Client: My target is N-(5'-phosphoribosyl)anthranilate isomerase from Planctomycetia: MKQLFQTKVCGITSITDARICVEAGVDAIGLNFFPESPRSISPELAITIAEAVRGKIKLVGLFVNETPKVIRDLHAAVGFDYVQLHGDEDPYYLKNLSPLPLIKAFRCQSNHPATIIDYLGACTTLDVTLQAILLDAYQPGTYGGTGHQLDWETLDLQTSTFGGLPIILAGGITDENVIDAITSARPQAIDTASGVESAPGRKDRDKVQRFSERARLTFDSPENT

The starting design is a 63-residue minibinder: SVLDFMTPGQRERYLRLRDRLREHFGGDEVDMFFEENLNPEDYKGLDPDQFEDYLRSLYFENM

What does the site look like?

Consultant: Binder residues His24, Phe25, Phe60 and Met63 gather around target Phe34. Binder Arg20 and Arg56 form salt bridges with target Glu36, binder Glu29 pairs with target Arg107, and the binder's tail hydrogen-bonds to target Asp136 and Ser194. All structures and effects here come from computed models, not measurements.

Client: After Glu29→Tyr and Glu61→His, does the binder hold on more or less avidly?

Consultant: Apparently neither; predicted binding looks unchanged. Tyr29 trades the salt bridge with target Arg107 for a hydrogen bond and lies against Arg107, Gln109 and Ser110. His61 keeps the backbone bonds to target Ser194 and meets Tyr138. Added packing may offset the lost charge pair. The start remains the working design.

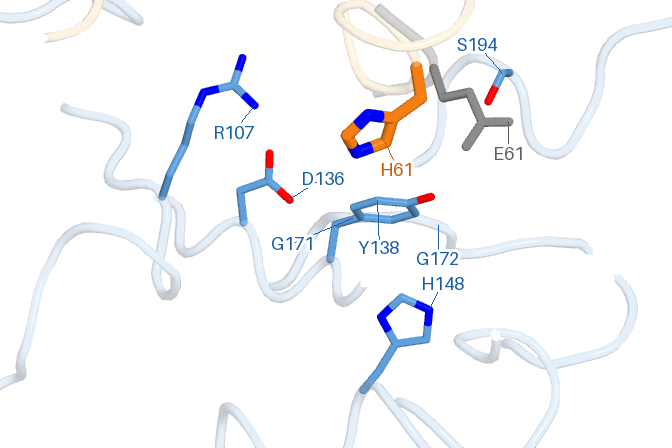
Glu61→His near target Tyr138 and Ser194, with the old side chain gray, the new one orange and target residues blue. In every panel, a dashed line is a polar contact in that particular model; the text goes by what most predictions agree on, which may be fewer bonds.

Client: Is Glu61→Tyr with Asn62→Thr a gain or a loss?

Consultant: Seemingly a wash, as modelled. Tyr61 rests against target Tyr138, Gly172 and Ser194 but gives up some backbone bonding. Thr62 keeps asparagine's hydrogen bond to target Asp136 and loses the one to Gly172. Neither is kept.

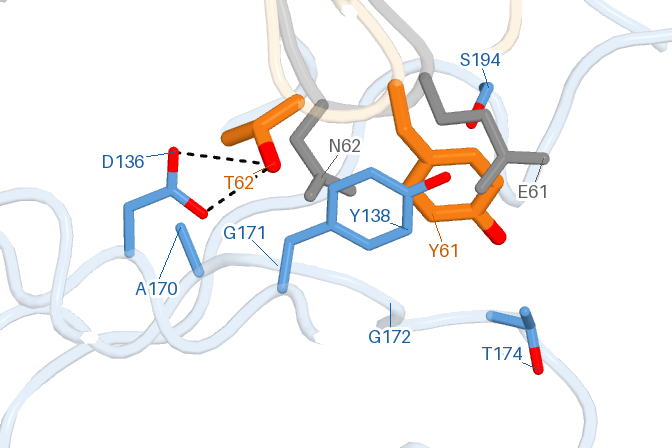
Glu61→Tyr and Asn62→Thr near target Asp136, Tyr138 and Gly172.

Client: With Glu29→Arg and Leu38→Tyr, is binding increased, decreased or unchanged?

Consultant: Decreased, in the prediction. Arg29 loses the salt bridge to target Arg107 and only grazes Asp88. Tyr38 gains packing with target Thr142 and a backbone bond to Tyr143. Reversing the charge near Arg107 plausibly outweighs those additions, though the substitutions are not separated.

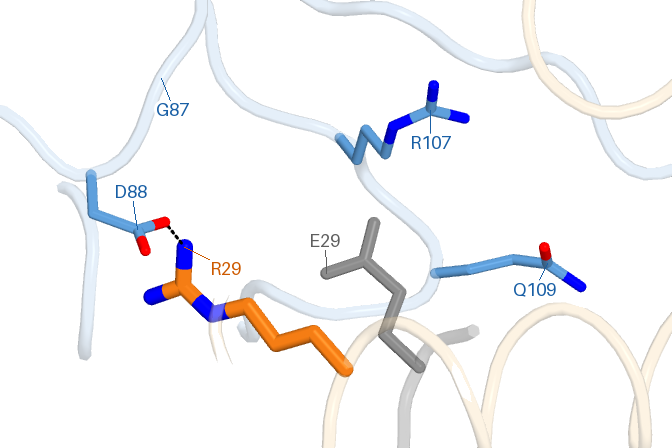
Glu29→Arg near target Asp88 and Arg107.

Client: Tell me if Phe33→Asp with Glu61→Arg compromises binding.

Consultant: No, predicted binding is intact, though no better. Asp33 loses the ring's contact with target Tyr138, which therefore seems dispensable here. Arg61 retains the bonds to target Ser194, whose reliance on backbone may explain why charge reversal is tolerated.

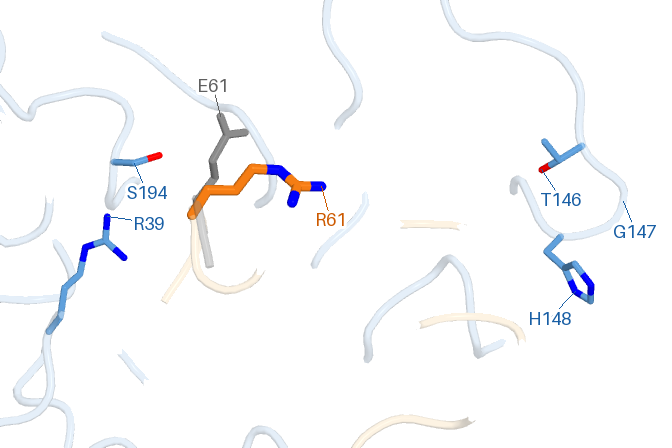
Glu61→Arg near target His148 and Ser194.

Client: Is His24→Arg with Glu29→Tyr predicted to strengthen or weaken binding?

Consultant: Predicted to weaken it greatly. No reliable bound arrangement emerges, so new contacts cannot be read. Since Tyr29 is tolerated in the first trial, suspicion falls on the long, positive Arg24, replacing a histidine that sits against target Phe34.

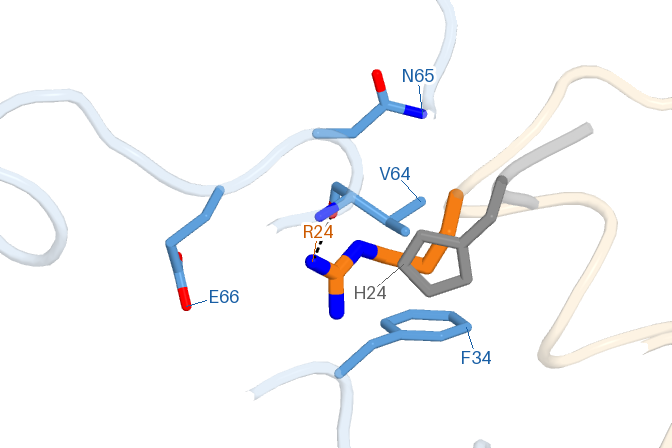
His24→Arg near target Phe34 and Asn65.

Client: With Phe60→Tyr and Glu61→Tyr, does the binder become less sticky?

Consultant: Yes, less sticky in the model. Tyr60 loses phenylalanine's contact with target Ser37, while Tyr61 hydrogen-bonds to target Arg107 and Asp136 and sheds some bonding to Ser194. Tyr61 is tolerated alongside Thr62, so the added hydroxyl at 60 may be the trouble.

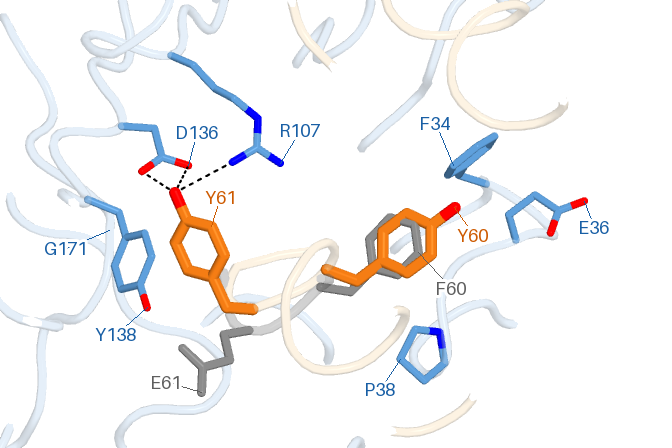
Phe60→Tyr and Glu61→Tyr near target Phe34, Pro38, Arg107 and Asp136.

Client: After Arg16→Ser, is binding more or less avid?

Consultant: More avid, the prediction suggests. Neither residue at this first-helix position touches the target steadily, so direct contacts don't explain it. Elsewhere, binder His24 gains packing with target Val64, and binder Arg56 with target Glu36. Ser16 enters the working design.

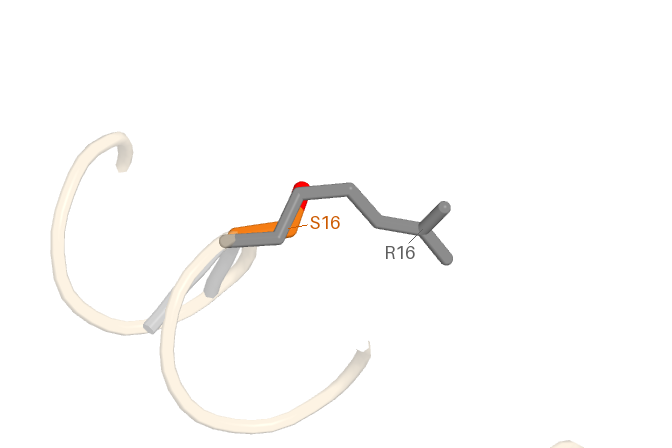
Arg16→Ser, with no target residue close enough to draw.

Client: Would you call Glu29→Tyr with Arg56→Lys a gain or a loss?

Consultant: A predicted gain, and both carry forward. In the second helix, Tyr29 again swaps the salt bridge for a hydrogen bond and broader packing along target Arg107, Gln109 and Ser110. In the third, Lys56 keeps the salt bridge to target Glu36 but loses the bond to its backbone. Neither substitution can take sole credit.

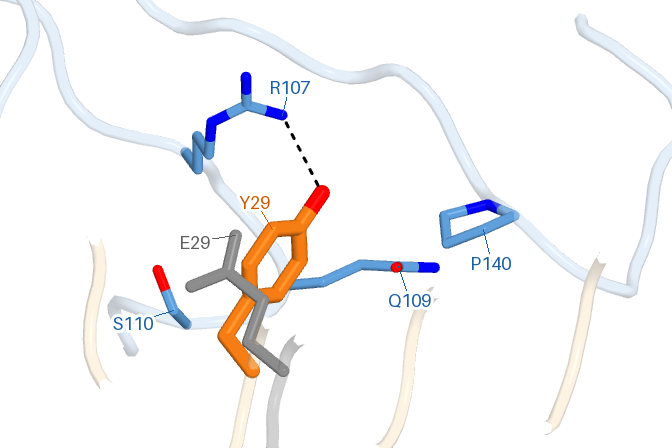
Glu29→Tyr near target Arg107, Gln109 and Ser110.

Client: How would you classify binding with His24→Phe and Glu61→Met?

Consultant: Sharply decreased, as computed. Phe24 still lies against target Phe34 and Val64 but cannot make histidine's side-chain hydrogen bond to Asn65. Met61 gains contact with target Tyr138 but loses glutamate's side-chain bond to Ser194. Either polar loss could matter.

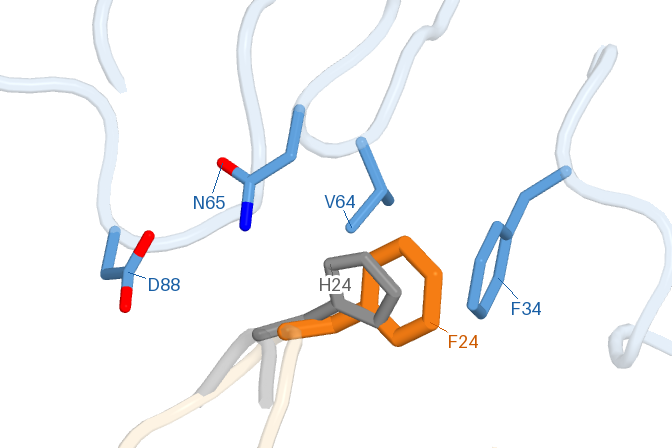
His24→Phe near target Phe34, Val64 and Asn65.

Client: Do Leu17→Lys and Phe33→Tyr compromise binding?

Consultant: Yes, predicted binding is severely compromised, and the binder has no trustworthy placement. In the working design, Leu17 only brushes target Glu36, and Phe33 leans on target Tyr138. A charge at 17 might disturb the binder's own helix packing, but that is conjecture.

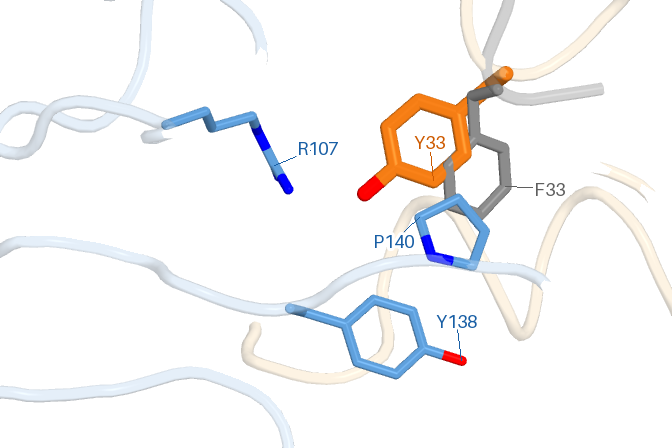
Phe33→Tyr near target Arg107, Tyr138 and Pro140.

Client: Should His24→Lys with Tyr29→Asp strengthen or weaken binding?

Consultant: It is expected to weaken it greatly. Lys24 keeps its packing but loses the side-chain bond to target Asn65. Asp29 hydrogen-bonds to target Ser110 and lets go of Arg107 and Gln109. Together with the Arg24 trial, this suggests long, positive side chains suit position 24 poorly.

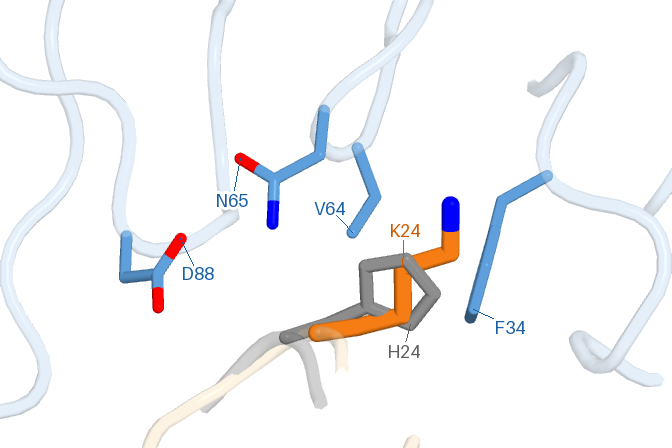
His24→Lys near target Val64, Asn65 and Asp88.

Client: Do Asn37→Ile and Tyr59→Asp make the binder less sticky?

Consultant: Yes, far less sticky by prediction. In the working design, Asn37 touches target Pro140 and Tyr59 lies against target Arg107. The variant gives no dependable complex, so contacts cannot settle the cause, though aspartate may be a poor stand-in for a ring against arginine.

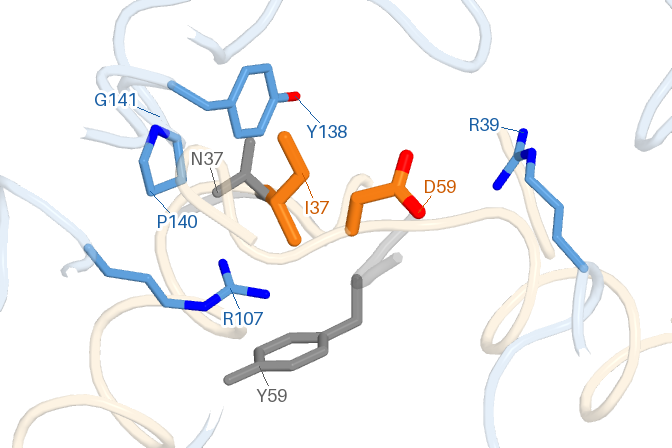
Asn37→Ile and Tyr59→Asp, laid onto the earlier design's pose, near target Arg107 and Pro140.

Client: After Phe25→Arg and Tyr59→Phe, does it bind more or less avidly?

Consultant: Less avidly, it seems from the model. Arg25 gains a salt bridge with target Asp88 but leaves Phe34, and Phe59 lacks tyrosine's contact with target Arg107. The binder shifts, and its His24 loses the side-chain bond to target Asn65 and the backbone bond to Asp88. The new charge pair apparently cannot compensate.

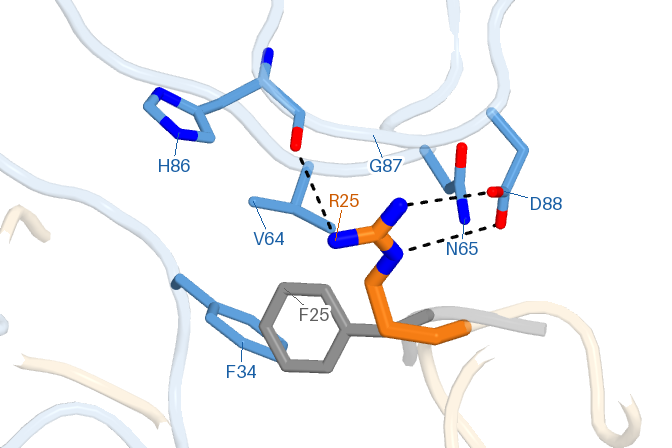
Phe25→Arg, with the old binder laid onto the new pose, near target Phe34, Val64 and Asp88.

Client: Is His24→Asp with Tyr29→Thr a gain or a loss, in your view?

Consultant: Seemingly a gain in predicted binding, so both join the working design. Asp24 preserves histidine's contacts and adds a backbone hydrogen bond with target Asn65. Thr29 leaves target Arg107 and Gln109 but hydrogen-bonds to Ser110. Binder Phe25 now reaches target His86, and binder Gly26 bonds to target Asp88. A short polar residue at 24 may seat this stretch better, though its effect is not isolated.

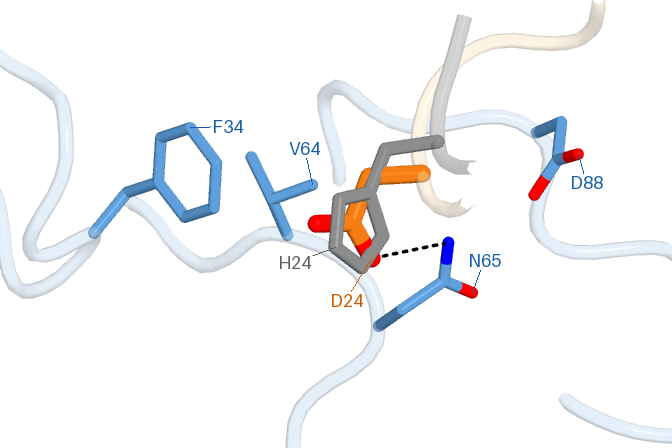
His24→Asp near target Phe34, Asn65 and Asp88.

Client: Does Phe25→Ile leave binding increased, decreased or unchanged?

Consultant: Greatly decreased, by prediction. Phenylalanine spans target Phe34, Val64, His86 and Gly87, whereas isoleucine reaches only Val64. Binder Asp24 also loses its side-chain bond to target Asn65 and its backbone bond to Asp88. The branched side chain probably cannot fill the space a flat ring occupies.

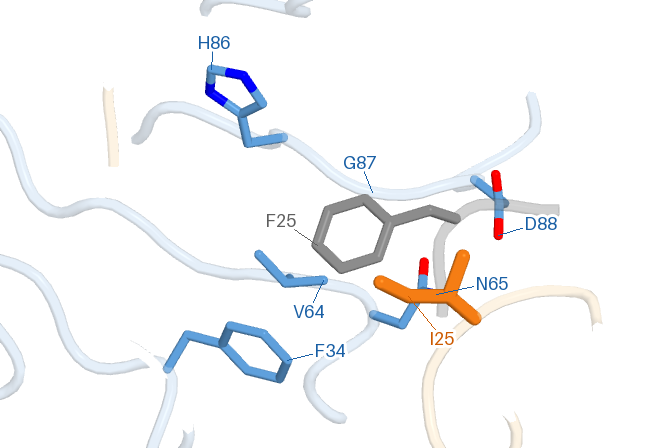
Phe25→Ile near target Phe34, Val64, His86 and Gly87.

Client: Which design comes out best overall?

Consultant: The one carrying Arg16→Ser, His24→Asp, Glu29→Thr and Arg56→Lys, predicted to bind far better than the start: SVLDFMTPGQRERYLSLRDRLREDFGGDTVDMFFEENLNPEDYKGLDPDQFEDYLKSLYFENM

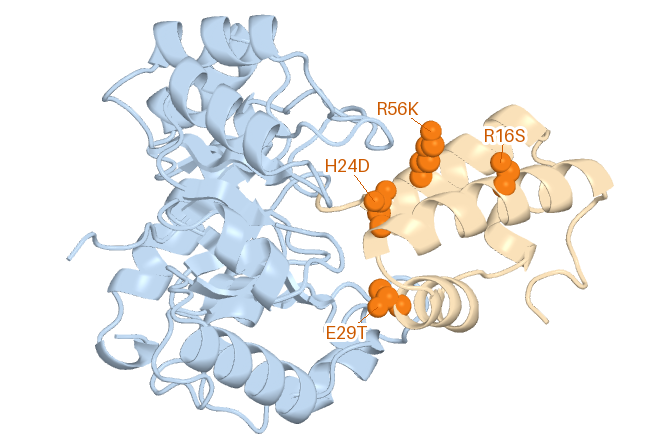
The final complex, with the target pale blue, the binder pale orange and side chains that differ from the start as orange spheres.

Client: What does this target want from a binder?

Consultant: The predictions favor phenylalanines at binder positions 25 and 60, both against target Phe34, with the clearest evidence at 25. At 24 they favor a compact side chain that hydrogen-bonds to target Asn65, such as aspartate or histidine. Positive residues at 20 and 56 pair with target Glu36, while binder Tyr59 covers target Arg107 and binder Met63 meets target Leu62 and His86. Position 29 can use threonine or tyrosine beside target Ser110, and 61 accepts several side chains, probably because its backbone holds target Ser194. Serine at 16 seems to help indirectly.

They disfavor isoleucine at 25 and, less certainly because the substitutions come paired, arginine at 25 or 29, tyrosine at 60, replacing Tyr59, and arginine, lysine or phenylalanine at 24.